Researcher: A lysine sits on a helix of the target, with acidic residues on one side and hydrophobic ones on the other. The protein is a PqqD family member from the Terrabacteria group, possibly a single domain.

The target sequence is MRVKQGFVMREVAGVGVVIATGEASKAFHGMIKLNDTGQLIWRGLEEDLSVDEIVERMVSTYDVDPETARADVEEFLAKAREANLLDE

The starting nanobody is QVQLVESGGGLVQVGGSLRLSCVVSGSVSDKGSMGWYRQAPGKRREMVADILTINLEIYAGSVKGRFTISRDNAKKTSYLQMNNVKPEDTGVYYCRLDQGGTYWGQGTQVTVSS

How do they meet?

Modeller: Nothing here has been made or assayed, so structures and binding effects are all predictions. Numbering runs sequentially along each chain, not by an antibody scheme. The lysine is target K79, which forms a salt bridge with binder D50. The binder's CDR2 pairs with a target strand, E57 and Y59 making backbone hydrogen bonds to target K33 and M31.

Researcher: The first trial makes Y59→F and R96→S in the binder. Is that harmful or helpful to the complex?

Modeller: Neither; it is predicted to be roughly neutral. F59 keeps the backbone bond and still lies against target M31 and K33, suggesting the hydroxyl is dispensable. S96 gives up a salt bridge to target E82 but also removes a positive charge near target K79. The starting design stays.

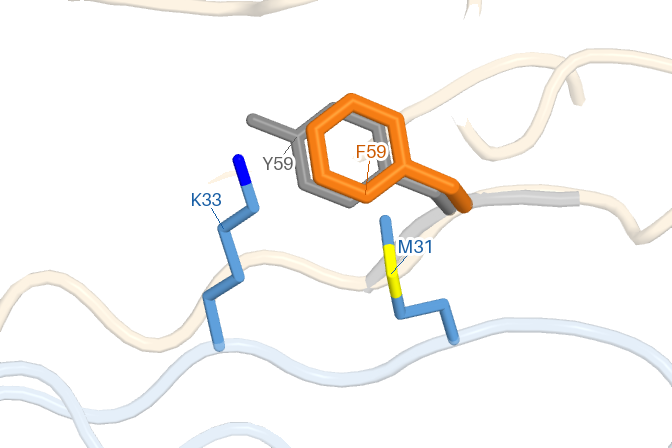
Y59→F beside target M31 and K33, with the old side chain gray, the new one orange and target residues blue. Dashes in these pictures mark polar contacts in a single prediction; the description keeps to bonds found in a majority of the models.

Researcher: Would D50→E, L52→D and I54→W be a step backward?

Modeller: Yes, predicted binding worsens greatly. E50 and W54 keep their predecessors' contacts. L52, however, rested against target E75 and K79, whereas D52 leaves K79 and puts a negative charge beside E75. Repulsion is a plausible cause, though not isolated.

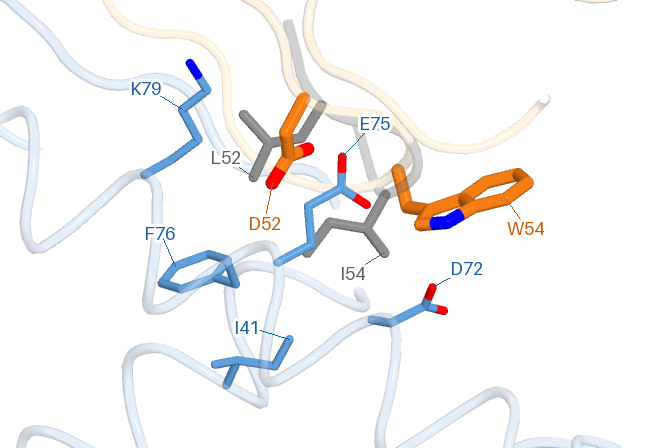
I54→W and L52→D with target D72, E75, F76 and K79.

Researcher: How is binding affected by L52→F, L56→V and Y59→L?

Modeller: Very negatively, in the prediction. F52 shifts from target E75 toward F76, and V56 still touches target L34 and F76. L59 keeps its backbone bond but no longer covers target M31 and K33, perhaps because it lacks a flat ring.

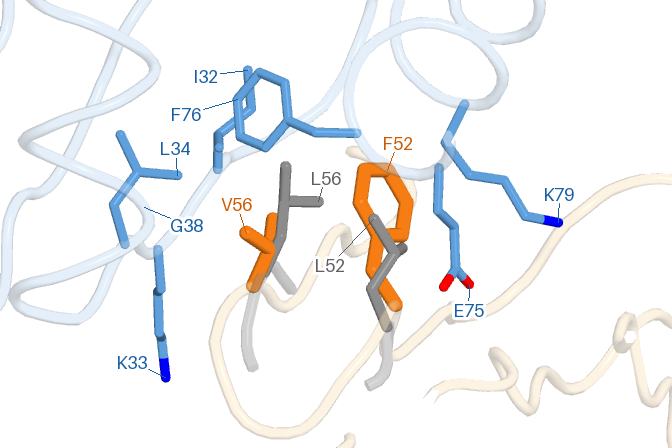
L56→V and L52→F with target L34, E75, F76 and K79.

Researcher: Do L52→K, I58→Y and R96→H help or harm?

Modeller: They are predicted to do great harm, and the binder cannot be placed reliably. I58 had nestled against target F28 and K79. Tyrosine may be too bulky there, and K52 may repel K79, but these are guesses from the old geometry.

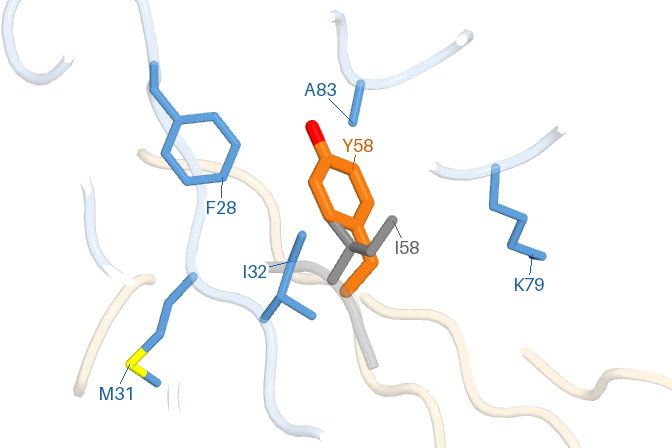
I58→Y with target F28, I32 and K79.

Researcher: Would L52→P with I58→R set the design back?

Modeller: Yes, the predicted loss is large, again with no trustworthy pose. Arginine would bring a positive charge into a hydrophobic spot beside target K79, while proline shortens the side chain at 52 and constrains its backbone. Either could contribute.

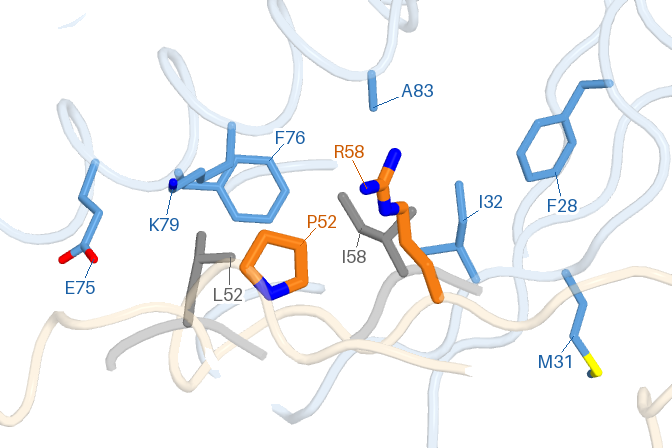
I58→R and L52→P with target F28, E75, F76 and K79.

Researcher: What do G32→L and N55→E do to binding?

Modeller: They improve it in the prediction, making this the best design so far. The new side chains hardly explain why: L32 has no lasting target contact, and E55 only grazes target K33 and N35, where N55 lay against N35. The benefit may be indirect, since binder S33 switches its hydrogen bond from target K79 to E75, I58 reaches target I32, and K64 bonds to the backbone of target H29. Both replacements carry forward.

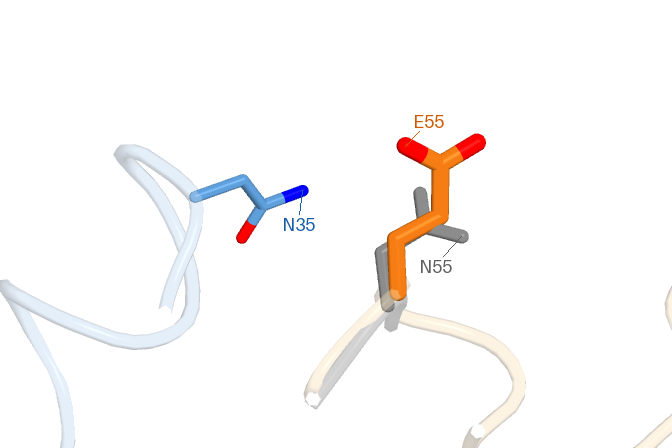
N55→E beside target N35.

Researcher: Are K31→R, L52→P and L56→M harmful or helpful?

Modeller: Neither; predicted binding is about level, so they are not kept. Binder K31 had no stable contact, while R31 forms salt bridges with target D72 and E75. Against that, P52 loses target E75, M56 loses target I32, and binder D50 lets go of target K79. Gains and losses may cancel.

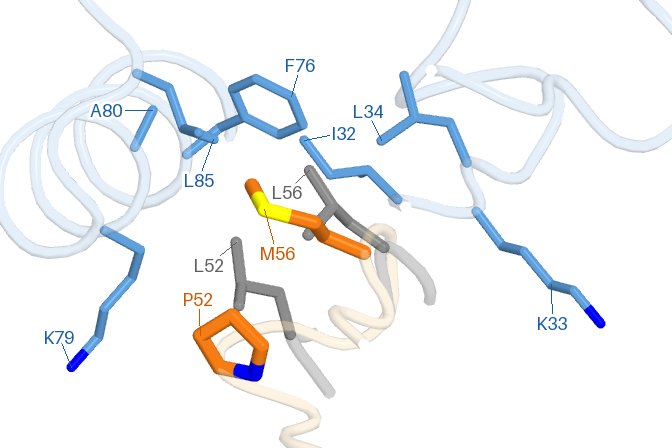
L56→M and L52→P with target I32, L34, F76 and K79.

Researcher: Would I54→V and E57→D be a step backward?

Modeller: Yes, binding is expected to weaken. Both keep their backbone bonds, but the shorter V54 no longer reaches target T37 and D72, and D57 no longer lies along target K33. The pose also shifts, so the cause is hard to localize.

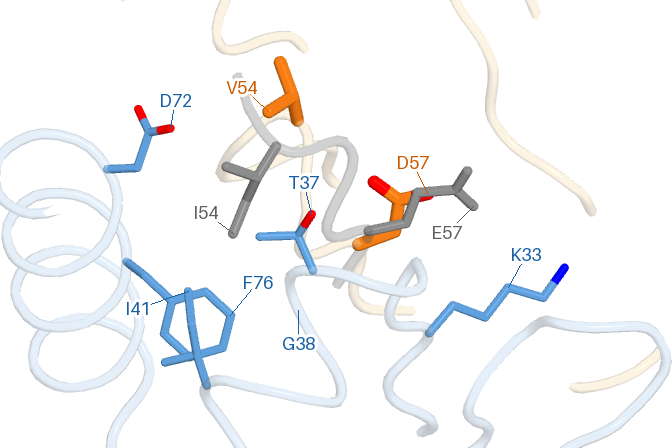
I54→V and E57→D with target K33, T37 and D72.

Researcher: How does binding respond to S33→Y, L56→F and I58→M?

Modeller: It falls sharply in the prediction. Y33 keeps the hydrogen bond to target E75, F56 extends to target K79, A80 and L85, and M58 trades target I32 and K79 for A83. The contacts don't explain so large a drop, though a rigid ring at 56 might touch more while fitting less well.

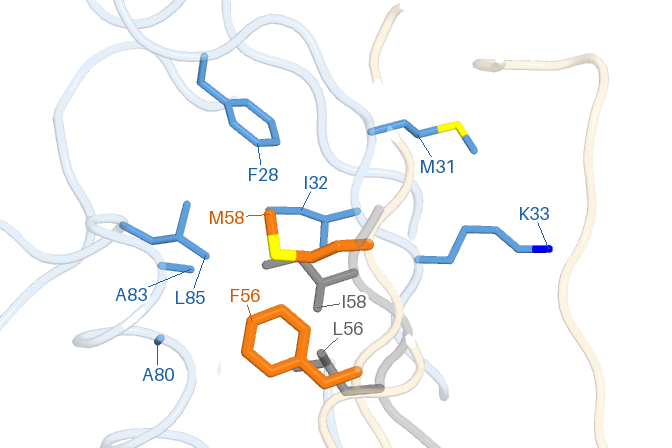
L56→F and I58→M with target F28, I32, A80, A83 and L85.

Researcher: Are I54→Y and D98→L harmful or helpful to the complex?

Modeller: Harmful, as modelled. Y54 gains a hydrogen bond to target D72 but gives up isoleucine's close fit against target T37 and D72. L98 only skims target K79, as D98 did, though removing a negative charge near that lysine could matter.

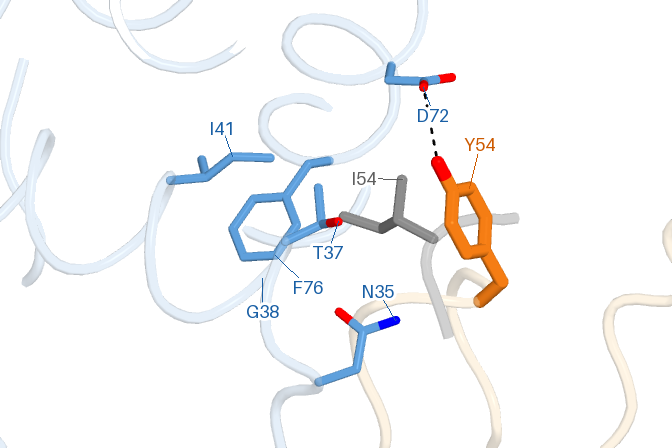
I54→Y with target N35, T37 and D72.

Researcher: Would E55→I with R96→Y lose ground?

Modeller: Yes, predicted binding worsens. I55 makes a backbone bond to target N35 and settles against target T37, D72 and F76, more than E55 managed. But Y96 loses the salt bridge to target E82, and binder S33 and T53 lose their hydrogen bonds to target E75. Those losses may outweigh the local gain.

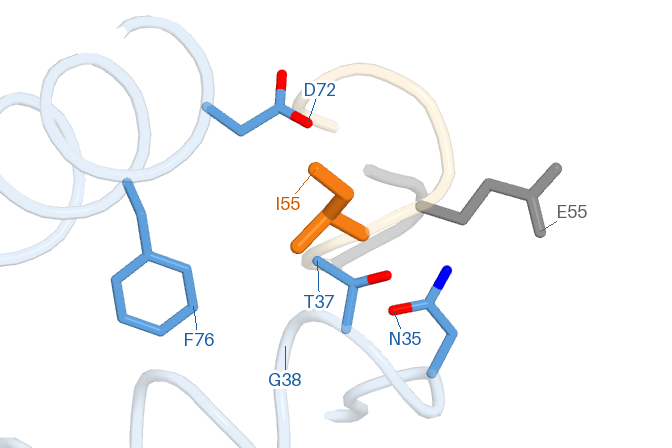
E55→I with target N35, T37, D72 and F76.

Researcher: How is binding affected by S33→R, L56→S and Y59→I?

Modeller: It is predicted to be far weaker. R33 finds a salt bridge with target D72, but S56 withdraws from target I32 and F76 and hydrogen-bonds to N35 instead. A small polar group probably leaves that greasy patch underfilled. I59, like leucine earlier, loses the side-chain contact with target M31 and K33.

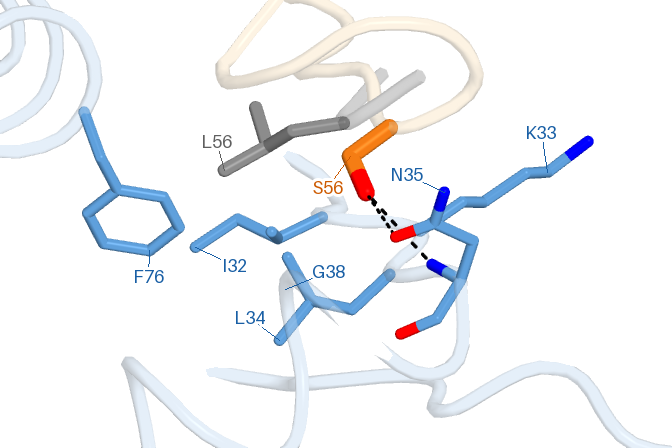
L56→S with target I32, L34, N35 and F76.

Researcher: Do D50→V, I58→T and D98→G help or harm?

Modeller: The predicted harm is large, and no dependable pose emerges. The replacements remove the acids near target K79 and put a smaller, polar residue where I58 met target F28, I32 and K79. Their separate effects can't be told apart.

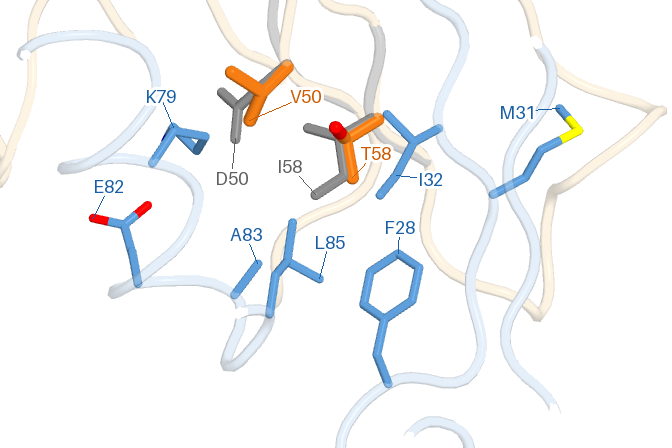
I58→T and D50→V, with the variant laid onto the earlier design's pose, near target F28, I32, K79 and E82.

Researcher: Would D50→S, Y59→T and D98→I be a step backward?

Modeller: Yes, a long one in the prediction. S50 and I98 lose touch with target K79, T59 retains only its backbone bond to target M31, and the pose moves. Another small side chain at 59 fails to cover the strand, although the lost acids may contribute too.

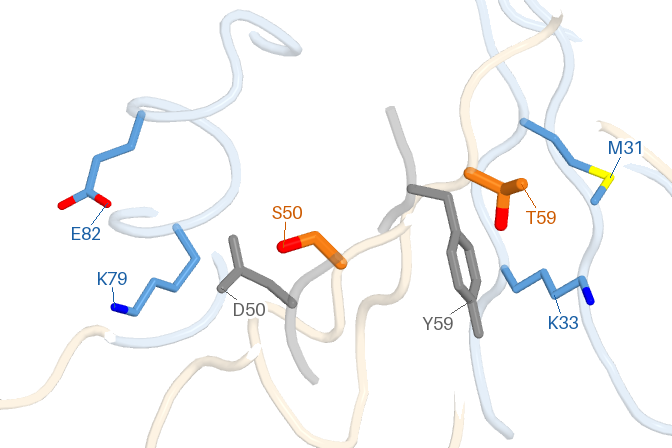
Y59→T and D50→S with target M31, K33, K79 and E82.

Researcher: What happens to binding with I58→W and Y59→W?

Modeller: It is computed to drop steeply. W58 reaches target A80 and L85 but abandons F28. W59 keeps its backbone bond yet doesn't rest on target M31 and K33, so aromatic character alone seems insufficient there. Binder K64 also loses its bond to target H29. The larger rings may simply not fit.

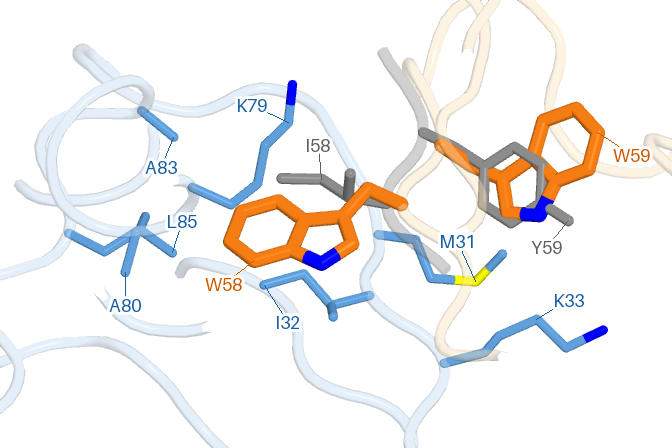
I58→W and Y59→W with target M31, I32, K33, A80 and L85.

Researcher: Is L52→P with D98→S harmful or helpful?

Modeller: Harmful, by the prediction. P52 keeps target K79 but loses E75, S98 loses a faint contact with K79, and binder D50's salt bridge goes. The same proline appeared in a neutral trial alongside R31 and M56, which hints that those may have offset a cost.

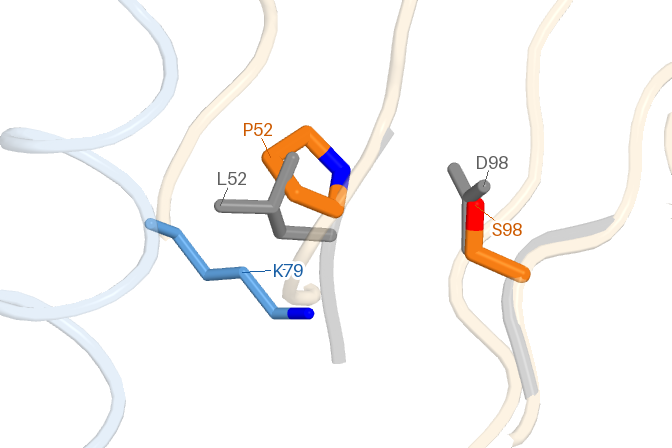
L52→P and D98→S near target K79, with the old binder laid onto the new pose.

Researcher: Would D50→W, L52→Y and E55→T set the binder back?

Modeller: Yes, predicted binding is much worse. W50 loses the salt bridge to target K79 and finds nothing in return, while Y52 swings from target E75 toward E82 and A83. T55 gains a backbone bond to target N35, but binder L56 slips off target I32. The added bulk may unseat the loop.

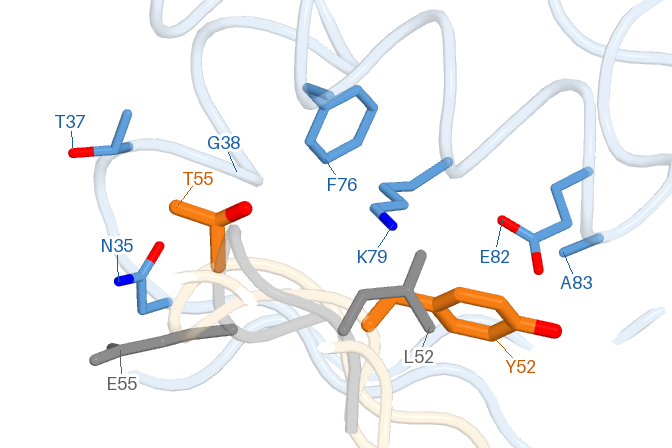
L52→Y and E55→T with target N35, T37, K79, E82 and A83, the old binder laid onto the new pose.

Researcher: How is binding affected by K31→R, I54→P and L56→M?

Modeller: Positively, in the prediction, and all are kept. The previously idle position 31 now forms salt bridges with target D72 and E75. Flexible M56 keeps target I32, L34 and F76 and adds K79 and A80. P54 barely meets the target, losing isoleucine's contacts, but binder E55 takes up a backbone bond to target N35. Binder D50's salt bridge disappears, so it seems dispensable here.

R31 and M56 were neutral together with P52, so keeping L52, adding P54, or both makes the difference. Proline at 54 might favor a useful loop shape.

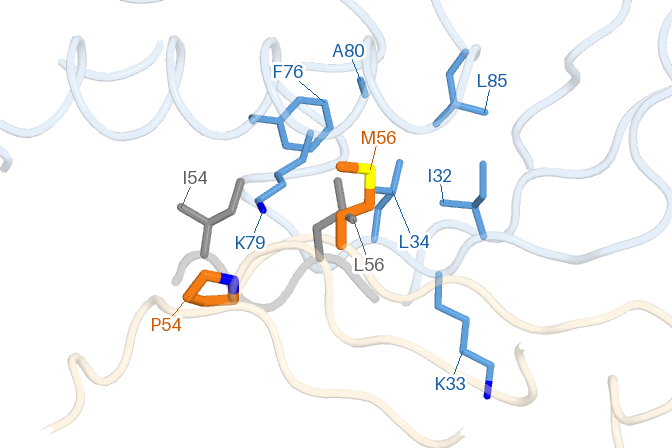
L56→M and I54→P with target I32, L34, F76, K79 and A80.

Researcher: Which design is best overall?

Modeller: This last one, carrying K31→R, G32→L, I54→P, N55→E and L56→M. It is predicted to bind far better than the start, with a confidently modelled interface.

Its sequence is QVQLVESGGGLVQVGGSLRLSCVVSGSVSDRLSMGWYRQAPGKRREMVADILTPEMEIYAGSVKGRFTISRDNAKKTSYLQMNNVKPEDTGVYYCRLDQGGTYWGQGTQVTVSS

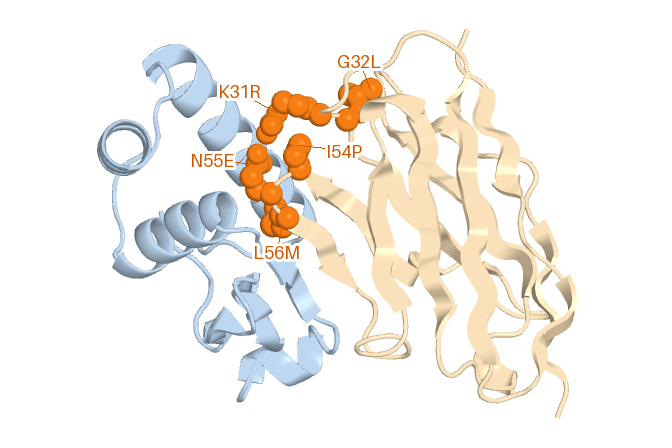
The whole final complex, with the target pale blue, the binder pale orange and side chains that differ from the start as orange spheres.

Researcher: What does this target want from a binder?

Modeller: The predictions favor a CDR2 whose backbone pairs with target N35, K33 and M31 through binder positions 55, 57 and 59. Along it, they favor methionine or leucine at 56 for the hydrophobic patch of target I32, L34 and F76, isoleucine at 58 against target F28, and tyrosine or phenylalanine at 59 over target M31 and K33. Leucine at 52 suits the long side chain of target K79, and arginine at 31 complements target D72 and E75. Proline at 54 and glutamate at 55 belong to the best combination, though neither is isolated.

The predictions discourage charges or large rings at 52 and 58, serine or phenylalanine at 56, and aliphatic, small or oversized residues at 59. Replacing D50 also accompanies large predicted losses, even though its salt bridge is absent at the end. All these cautions come from combined replacements, but they suggest that this site rewards a matching shape more than extra contacts.